Researcher: The target is 8-oxo-dGTP diphosphatase: MVLVVAAALYDQQGRVLLAQRPEGKSMAGLWEFPGGKVEAGETPEQALVRELEEELGIRVDENSLKPITFASFGYPDFHLLMPLFGCECWEGDLHPREGQSFAWVSPQDLHTYPAPAADIPLFDVLSGKTSDSE

The starting nanobody, numbered sequentially rather than by an antibody scheme, is: EVQLVESGGGVVQPGGSLRLSCAASGFTLRDYEQYWYRQAAGIERELIASIDQRGRRWYVDSVKGRFTISRDNSENTMYLQMNSLRAEDTGLYYCAAGIAVGASRPLRLDYWGQGTLVTVSS

Predicted starting complex, target first:
């Protein structure tokens, strides 16, 4: 079991932040919610607060995080569980600290962005739409 | 031995069609997320199409309606059907397979083909 936390950061217009990693780092060209793995000794909320500071330079009160949904996705060698938390308030100036690009995306437009397979169920919930499947 | 091998590239006139193939060996392709990228001369490699383990597809706007990603699990092969080709579609086309996990620390294995050249010219 791999536990990865993700944040839906909302702006004043109700758009959520997606981040795209530079080519050559991972599955280049995909957009994803900010977040990361939960490390030993952390709660999911603690891990998310740490990851948001590391990636975006913002400080978030863990008590302000609101659970939205989760993705549960099977891979050949492990199973992913990825809780998505809503976040409407933060301190500090949100900026890329890892060379990523940002897009503020209205929920109804989420499926126009290429994303990891595990993020698609999160897009479904936030947009109220379902992507095609086989 | 893990391997992806593209084929089907060539020279084609504008408006023509090509079907690219990407054969996998050493792993089961359907267990992975599957991608096509292209790279024109002097430009960064661009993601153009994807299909996930459940068959959900995505396409970049410049190819929507013209390109179709698909797979044949019995042959462990994925495909890119390219119709209505344009000069700007010229470039090296790569297939890739991997496990993408959202967030800054993805757990993934990236398999890449060596590329097949598509030239669209009259």
């Amino acid at each position: 079991m791999v536990l990865v936390v993700a944040a839906a950061l909302y702006d004043q217009q109700g758009r959520v932040l997606l981040a795209q990693r530079p080519e050559g780092k991972s599955m280049a060209g995909l957009w994803e919610f900010p977040g990361g793995k939960v490390e030993a000794g952390e709660t999911p909320e603690q891990a998310l607060v740490r990851e948001l500071e590391e990636e975006l330079g913002i400080r978030v009160d863990e008590n302000s995080l609101k659970p939205i949904t989760f993705a549960s996705f099977g891979y050949p060698d492990f199973h992913l569980l990825m809780p998505l938390f809503g976040c409407e308030c933060w301190e500090g100036d949100l900026h890329p600290r890892e060379g990523q690009s940002f897009a503020w995306v209205s929920p109804q437009d989420l499926h126009t962005y290429p994303a990891p397979a595990a993020d698609i169920p999160l897009f479904d919930v936030l947009s109220g739409k379902t992507s095609d499947s086989e | 031995e893990v391997q992806l091998v593209e084929s089907g590239g060539g020279v084609v006139q504008p408006g023509g069609s090509l079907r690219l193939s990407c054969a996998a060996s050493g792993f089961t392709l359907r267990d992975y997320e599957q991608y096509w990228y292209r790279q024109a001369a002097g430009i960064e490699r661009e993601l153009i199409a994807s299909i996930d383990q459940r068959g959900r597809r995505w396409y970049v706007d410049s190819v929507k309606g013209r390109f179709t990603i698909s797979r044949d699990n019995s042959e462990n092969t994925m495909y890119l059907q390219m119709n209505s080709l344009r000069a700007e579609d010229t470039g090296l086309y790569y297939c890739a397979a991997g496990i993408a996990v959202g967030a800054s620390r993805p757990l993934r294995l990236d398999y890449w083909g060596q590329g097949t050249l598509v030239t669209v010219s009259s």

Modeller: All structures and binding outcomes here are computed predictions, not measurements.

Researcher: Estimate how alanine in place of the binder's Tyr32 affects binding.

Modeller: It likely impairs binding severely. Tyr32, in CDR1, rests against target Pro76, and with alanine no reliable complex emerges. Aromatic rings stack well on proline, so this contact may help anchor the loop.

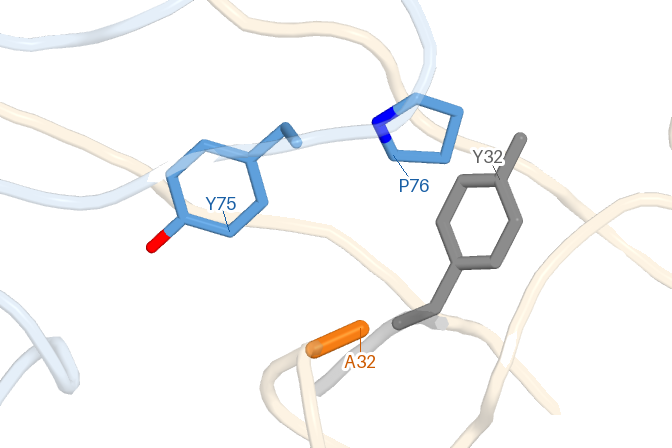
Alanine (orange) in place of binder Tyr32 (gray), with target Tyr75 and Pro76 in blue. Each close-up shows one of several predicted models, with close polar atoms joined by dashes; only those that persist from model to model count as bonds in the text.

Researcher: With phenylalanine in place of Tyr35 and serine in place of Trp58, does the binder attach better?

Modeller: No, it is predicted to attach far less well. Binder Tyr35 contacts target Met27 and Leu30, while Trp58 in CDR2 covers target Pro114 and hydrogen-bonds to the Thr112 backbone. The candidate has no dependable placement, and neither mutation can be singled out.

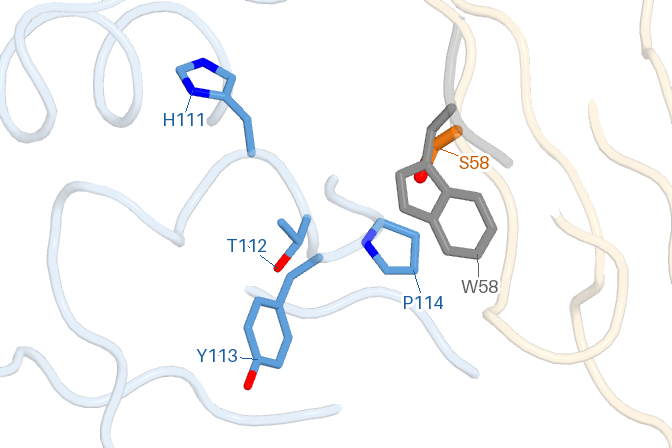
Serine in place of binder Trp58, near target Thr112 and Pro114.

Researcher: What is the expected effect of tyrosine in place of binder Glu33 and glutamine in place of Arg108?

Modeller: Binding is expected to diminish sharply. Glu33 hydrogen-bonds to target Tyr75 and the Ala117 backbone, and Arg108 touches target Ser26. A bulky ring may not fit the glutamate's site, but with paired mutations and no trustworthy structure, that is conjecture.

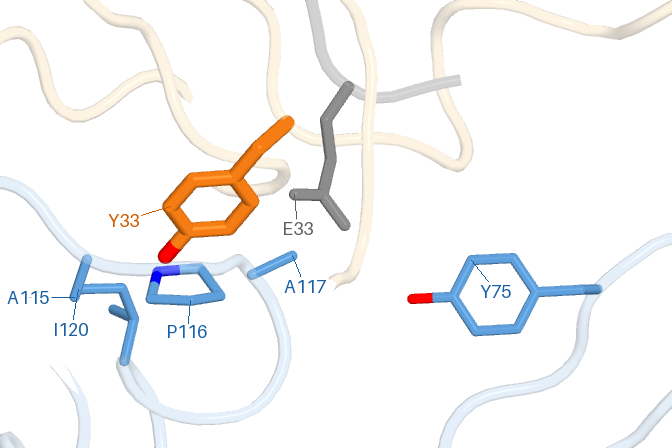
Tyrosine in place of binder Glu33, near target Tyr75 and Ala117.

Researcher: Would skipping serine in place of binder Tyr32 with glutamate in place of Ser104 mean missing a better candidate?

Modeller: No, predicted binding declines steeply, with no clear docking. The ring against target Pro76 is removed again. Ser104 in CDR3 hydrogen-bonds to target Arg21, Gly35, Glu51 and Glu55, and the last two could repel an incoming glutamate.

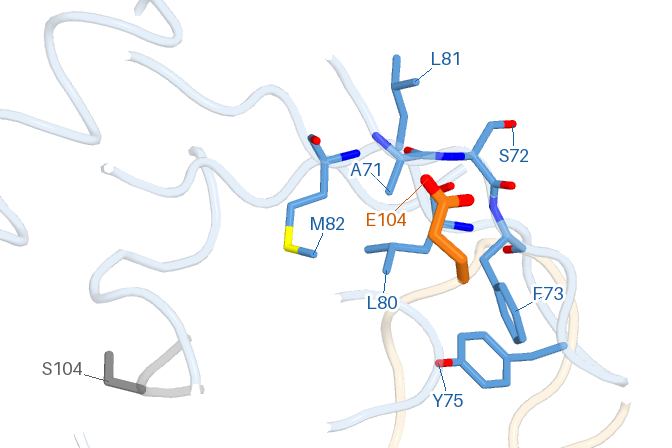
Glutamate in place of binder Ser104, laid onto the incumbent's pose, with target Phe73, Tyr75 and Leu80.

Researcher: Assume the binder has leucine in place of both Ala103 and Asp110. Is binding predicted to drop?

Modeller: No, it is predicted to stay about level. In CDR3, Ala103 loses its backbone hydrogen bond to target Glu32, and Asp110 its contact with target Met27. Both leucines only graze the target, so the contacts don't explain this tolerance.

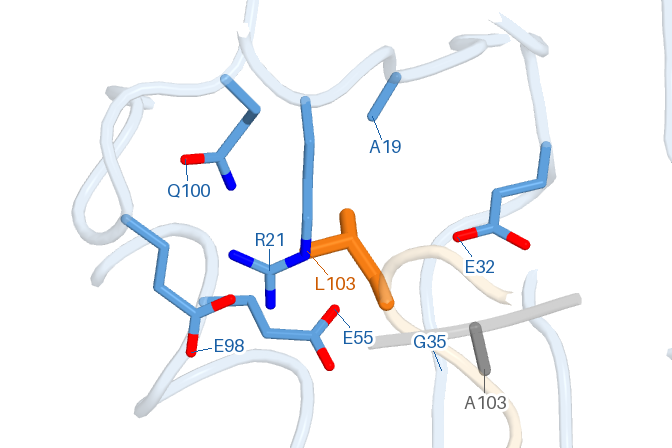
Leucine in place of binder Ala103, near target Glu32 and Gly35.

Researcher: Estimate the effect of asparagine in place of binder Trp58.

Modeller: It likely impairs binding greatly, leaving no credible complex. This isolates the tryptophan. Like serine, asparagine is probably too small to cover target Pro114 while reaching the Thr112 backbone.

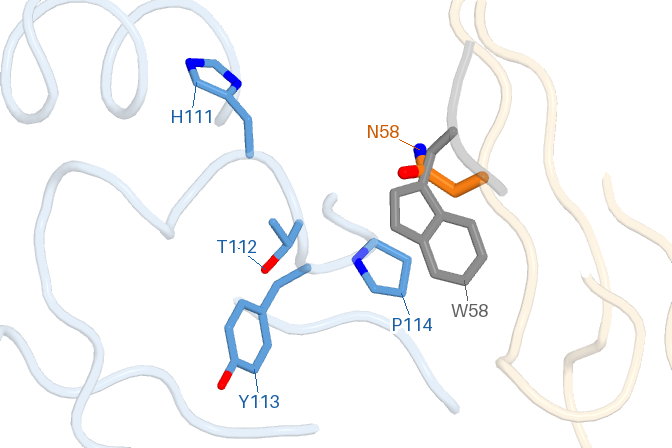
Asparagine in place of binder Trp58, near target Thr112 and Pro114.

Researcher: Does the binder attach better with lysine in place of Arg54?

Modeller: No, modelled binding is about as before. This CDR2 arginine forms a backbone hydrogen bond with target Glu134, whereas lysine only brushes Ser133 and Glu134. That bond to the target's tail seems dispensable.

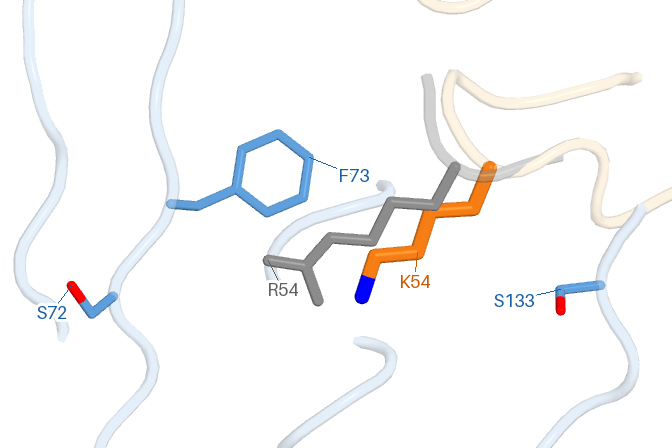
Lysine in place of binder Arg54, near target Phe73 and Ser133.

Researcher: What should I expect from arginine in place of binder Ser104?

Modeller: It is expected to diminish binding. Arginine forms salt bridges with target Glu51, Glu54, Glu55 and Glu98, but gives up serine's hydrogen bonds to Arg21 and Gly35 and brings its positive charge close to Arg21. Those costs may outweigh the bridges.

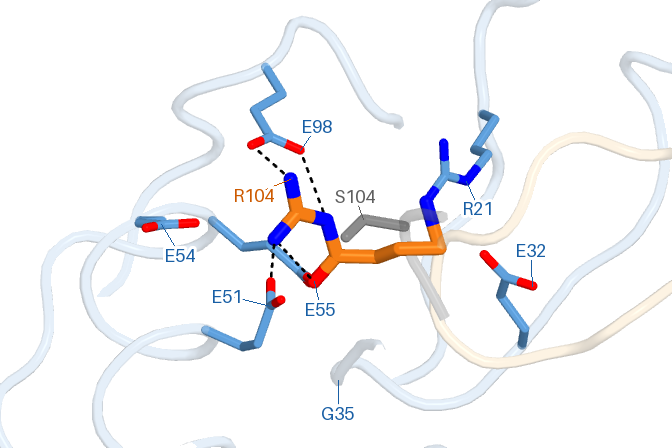
Arginine in place of binder Ser104, near target Arg21, Glu51 and Glu55.

Researcher: If I drop glutamate in place of binder Arg56 with serine in place of Leu107, do I miss an improvement?

Modeller: No, computed binding falls heavily, and no convincing arrangement remains. Arg56 in CDR2 lies against target Ile120 and Ser133, and Leu107 in CDR3 against target Val2 and Phe78. Either shorter, polar replacement could sacrifice nonpolar packing.

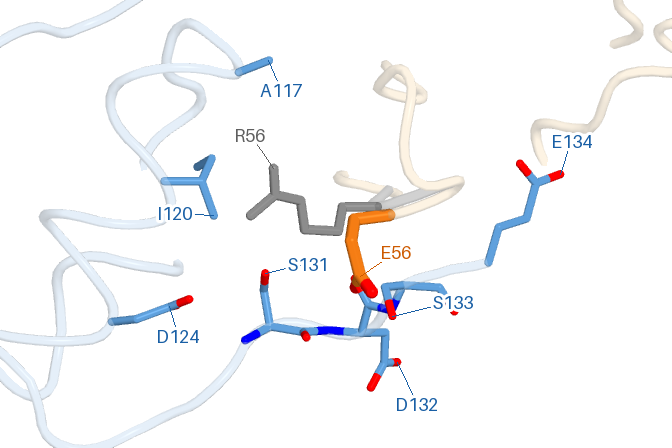
Glutamate in place of binder Arg56, laid onto the incumbent's pose, with target Ile120, Asp124 and Ser133.

Researcher: Suppose the binder has leucine in place of Arg56 and phenylalanine in place of Asp110. Does binding fall?

Modeller: No, it is predicted to hold roughly steady. Leucine keeps the contact with target Ile120 and trades Ser133 for Ser131 and Asp132, while phenylalanine still meets target Met27. Neither original charge appears essential.

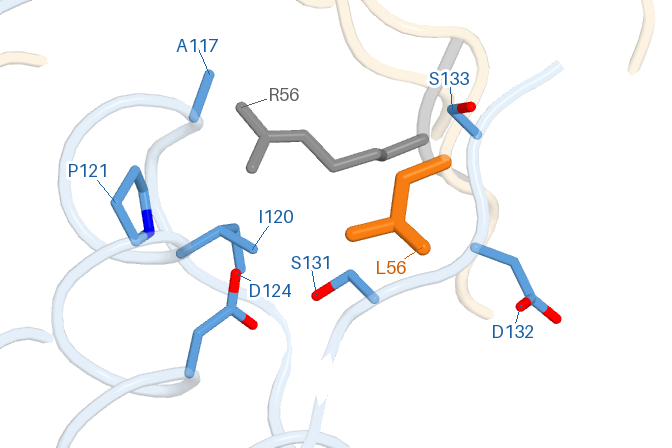
Leucine in place of binder Arg56, near target Ile120, Ser131 and Asp132.

Researcher: Estimate what aspartate in place of binder Ala100 and lysine in place of Ala103 do.

Modeller: They likely impair binding badly, and the candidate cannot be placed reliably. Ala100 nestles against target Met27 and Pro116, and Ala103 against target Gly35. Larger, charged side chains may be hard to bury at one or both sites.

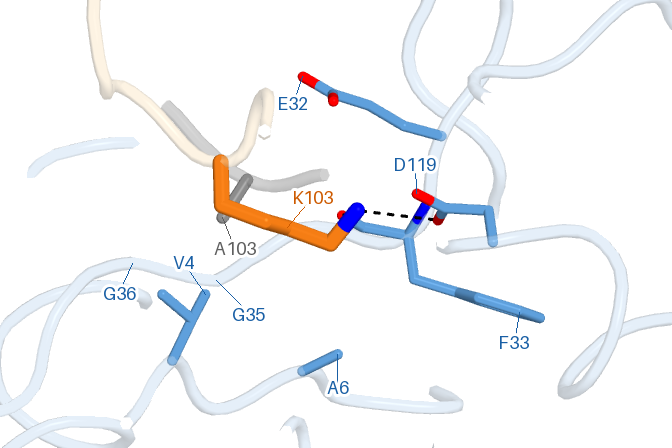
Lysine in place of binder Ala103, near target Glu32 and Gly35.

Researcher: With tyrosine in place of Arg56, does the binder attach better?

Modeller: Yes, it is predicted to attach far better, and this becomes the incumbent. Tyrosine keeps target Ile120, leaves Ser133 and reaches His111 and Ser131. Its ring plausibly spans the helical residues His111 and Ile120 better than arginine or leucine does. Elsewhere, binder Asp110 gains a hydrogen bond to target Ser26, while binder Ser104 loses one to target Glu55.

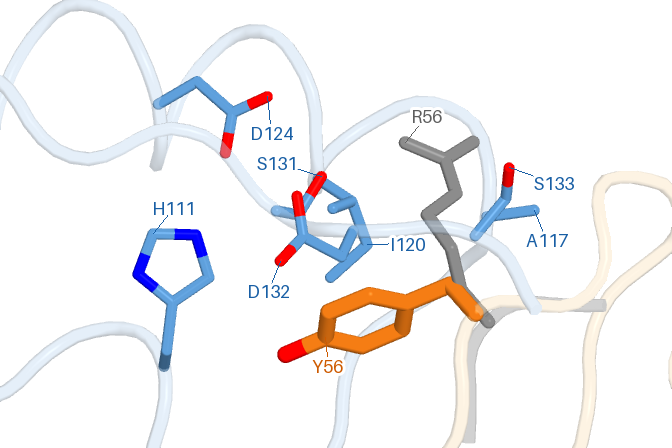
Tyrosine in place of binder Arg56, near target His111, Ile120 and Ser131.

Researcher: What is the expected effect of leucine in place of the incumbent's Ile51?

Modeller: Essentially none is expected, so isoleucine stays. Either side chain at this CDR2 position merely skims target Glu134, presumably leaving little to gain or lose.

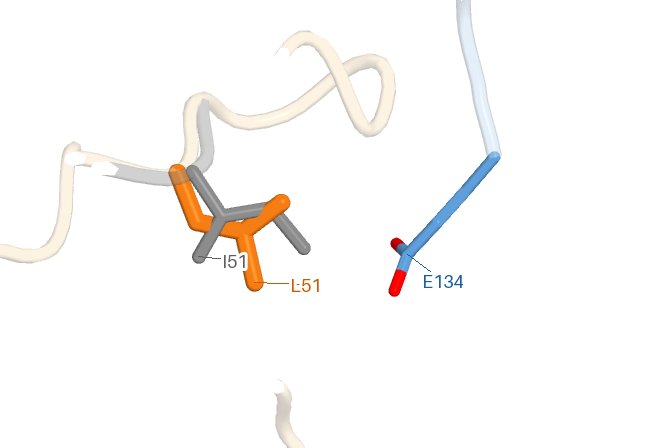
Leucine in place of binder Ile51, near target Glu134.

Researcher: Would omitting leucine in place of binder Gly102 with aspartate in place of Pro106 mean missing a better candidate?

Modeller: Yes, predicted binding improves, and both CDR3 mutations join Tyr56 in the incumbent. Glycine hardly reaches the target, whereas leucine fits against its Val4, Ala6 and the stretch from Glu32 to Gly35. Proline has no lasting contact, whereas aspartate forms a salt bridge with target Lys37. Filling a largely nonpolar hollow and pairing charges could both help, but their contributions aren't separated.

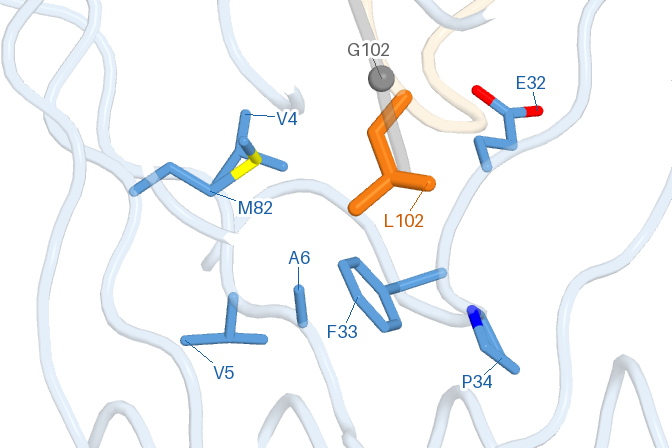
Leucine in place of binder Gly102, near target Val4, Ala6 and Pro34.

Researcher: Assume glutamate in place of binder Asp31 and proline in place of Gln53. Is binding predicted to drop?

Modeller: Yes, it is predicted to drop. Both positions keep their target partners, Pro76 and Phe73 respectively, though binder Leu107 loses target Val2. Proline might strain CDR2, but the local contacts give no clear explanation.

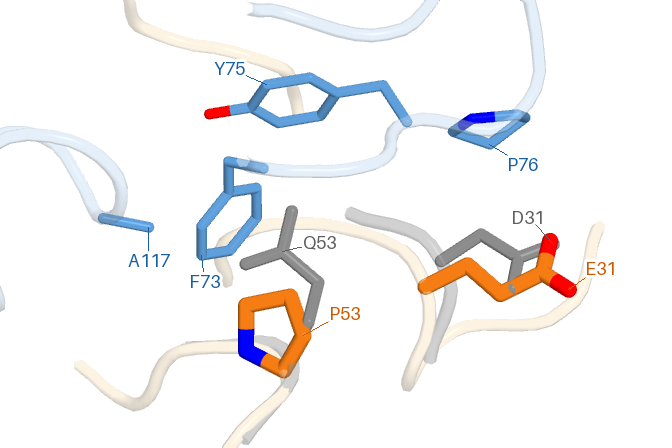
Proline in place of binder Gln53 and glutamate in place of Asp31, near target Phe73 and Pro76.

Researcher: Estimate the effect of leucine in place of binder Gly98.

Modeller: It likely impairs binding. Like glycine, leucine scarcely meets target Met27, yet binder Tyr35 and Asp110 lose that methionine as binder Arg108 takes it up, and the bridge to target Lys37 disappears. Bulk at the base of CDR3 may shift the loop.

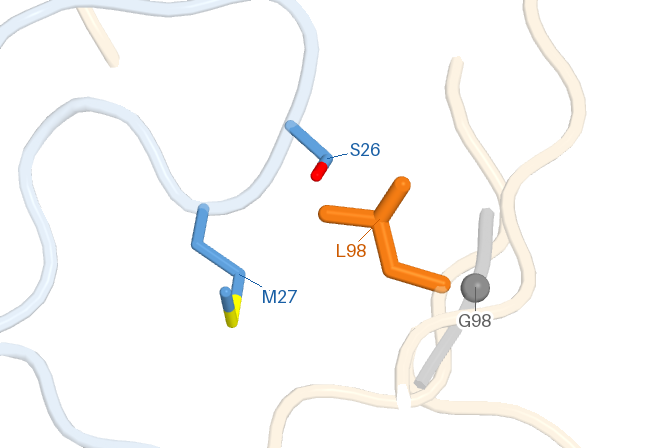
Leucine in place of binder Gly98, near target Ser26 and Met27.

Researcher: Does the binder attach better with proline in place of Gln53 and leucine in place of Ala103?

Modeller: No, it is predicted to attach less well. Proline retains target Phe73, but the new leucine leans on target Glu32 without alanine's backbone hydrogen bond. Binder Leu102 and Leu107 lose target Glu32 and Phe78, respectively. Both candidates carrying this proline fare worse, though neither isolates it.

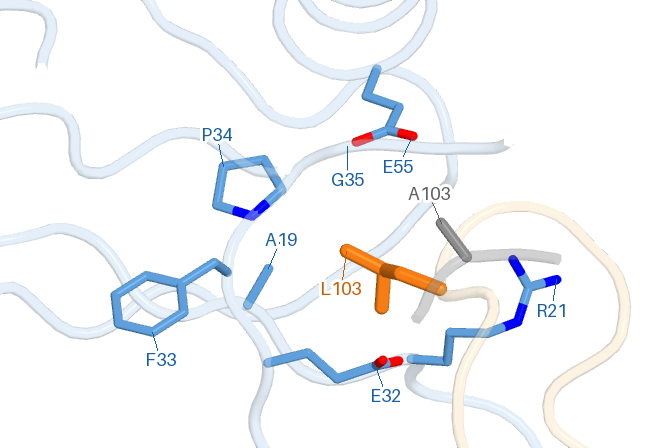
Leucine in place of binder Ala103, near target Arg21, Glu32 and Gly35.

Researcher: What is expected from glutamate in place of binder Asp110?

Modeller: No real change is expected, so aspartate stays. Glutamate keeps target Ser26 and Met27 and adds a hydrogen bond to Ser26. Binder Arg54 meanwhile loses target Ala117 and Pro121, perhaps offsetting the gain.

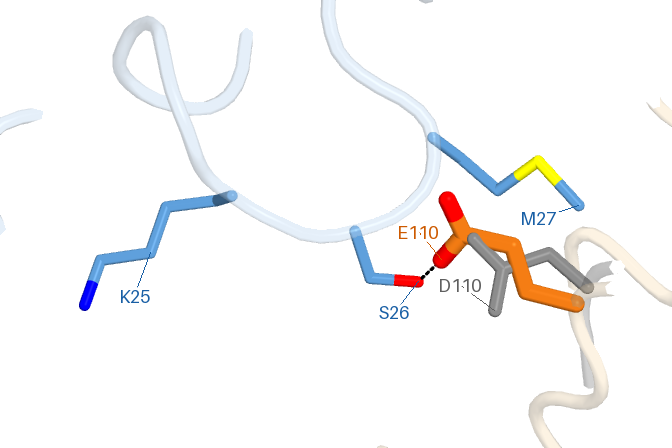
Glutamate in place of binder Asp110, near target Ser26 and Met27.

Researcher: Which design is best overall?

Modeller: The incumbent with Tyr56, Leu102 and Asp106, which has a confidently modelled interface and is predicted to bind far better than the start: EVQLVESGGGVVQPGGSLRLSCAASGFTLRDYEQYWYRQAAGIERELIASIDQRGYRWYVDSVKGRFTISRDNSENTMYLQMNSLRAEDTGLYYCAAGIAVLASRDLRLDYWGQGTLVTVSS

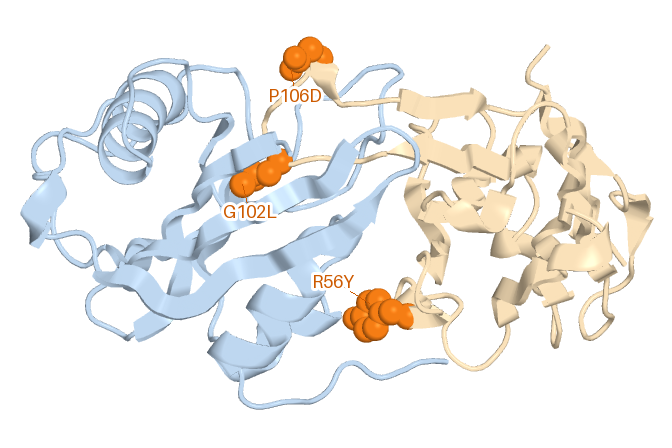
The final complex, with the target pale blue, the binder pale orange and its mutated Tyr56, Leu102 and Asp106 side chains as orange spheres.

Researcher: What does this target want from a binder?

Modeller: The predictions favor aromatic binder residues: Tyr32 on target Pro76, Trp58 on target Pro114, and Tyr56 across target His111 and Ile120. In CDR3, they favor hydrophobic Leu102 beside target Val4 and Ala6, together with acidic Asp106 facing target Lys37. The binder's nonpolar Ile99, Val101 and Leu107 cover the patch around target Phe78, and its Glu33 supplies hydrogen bonds.

Binder positions 51, 54 and 110 appear tolerant of the replacements tried. The predictions argue against shrinking Tyr32 or Trp58, adding bulk at Gly98, or putting arginine at 104. Paired mutations also suggest, less certainly, avoiding proline at 53 and charges at 100 and 103.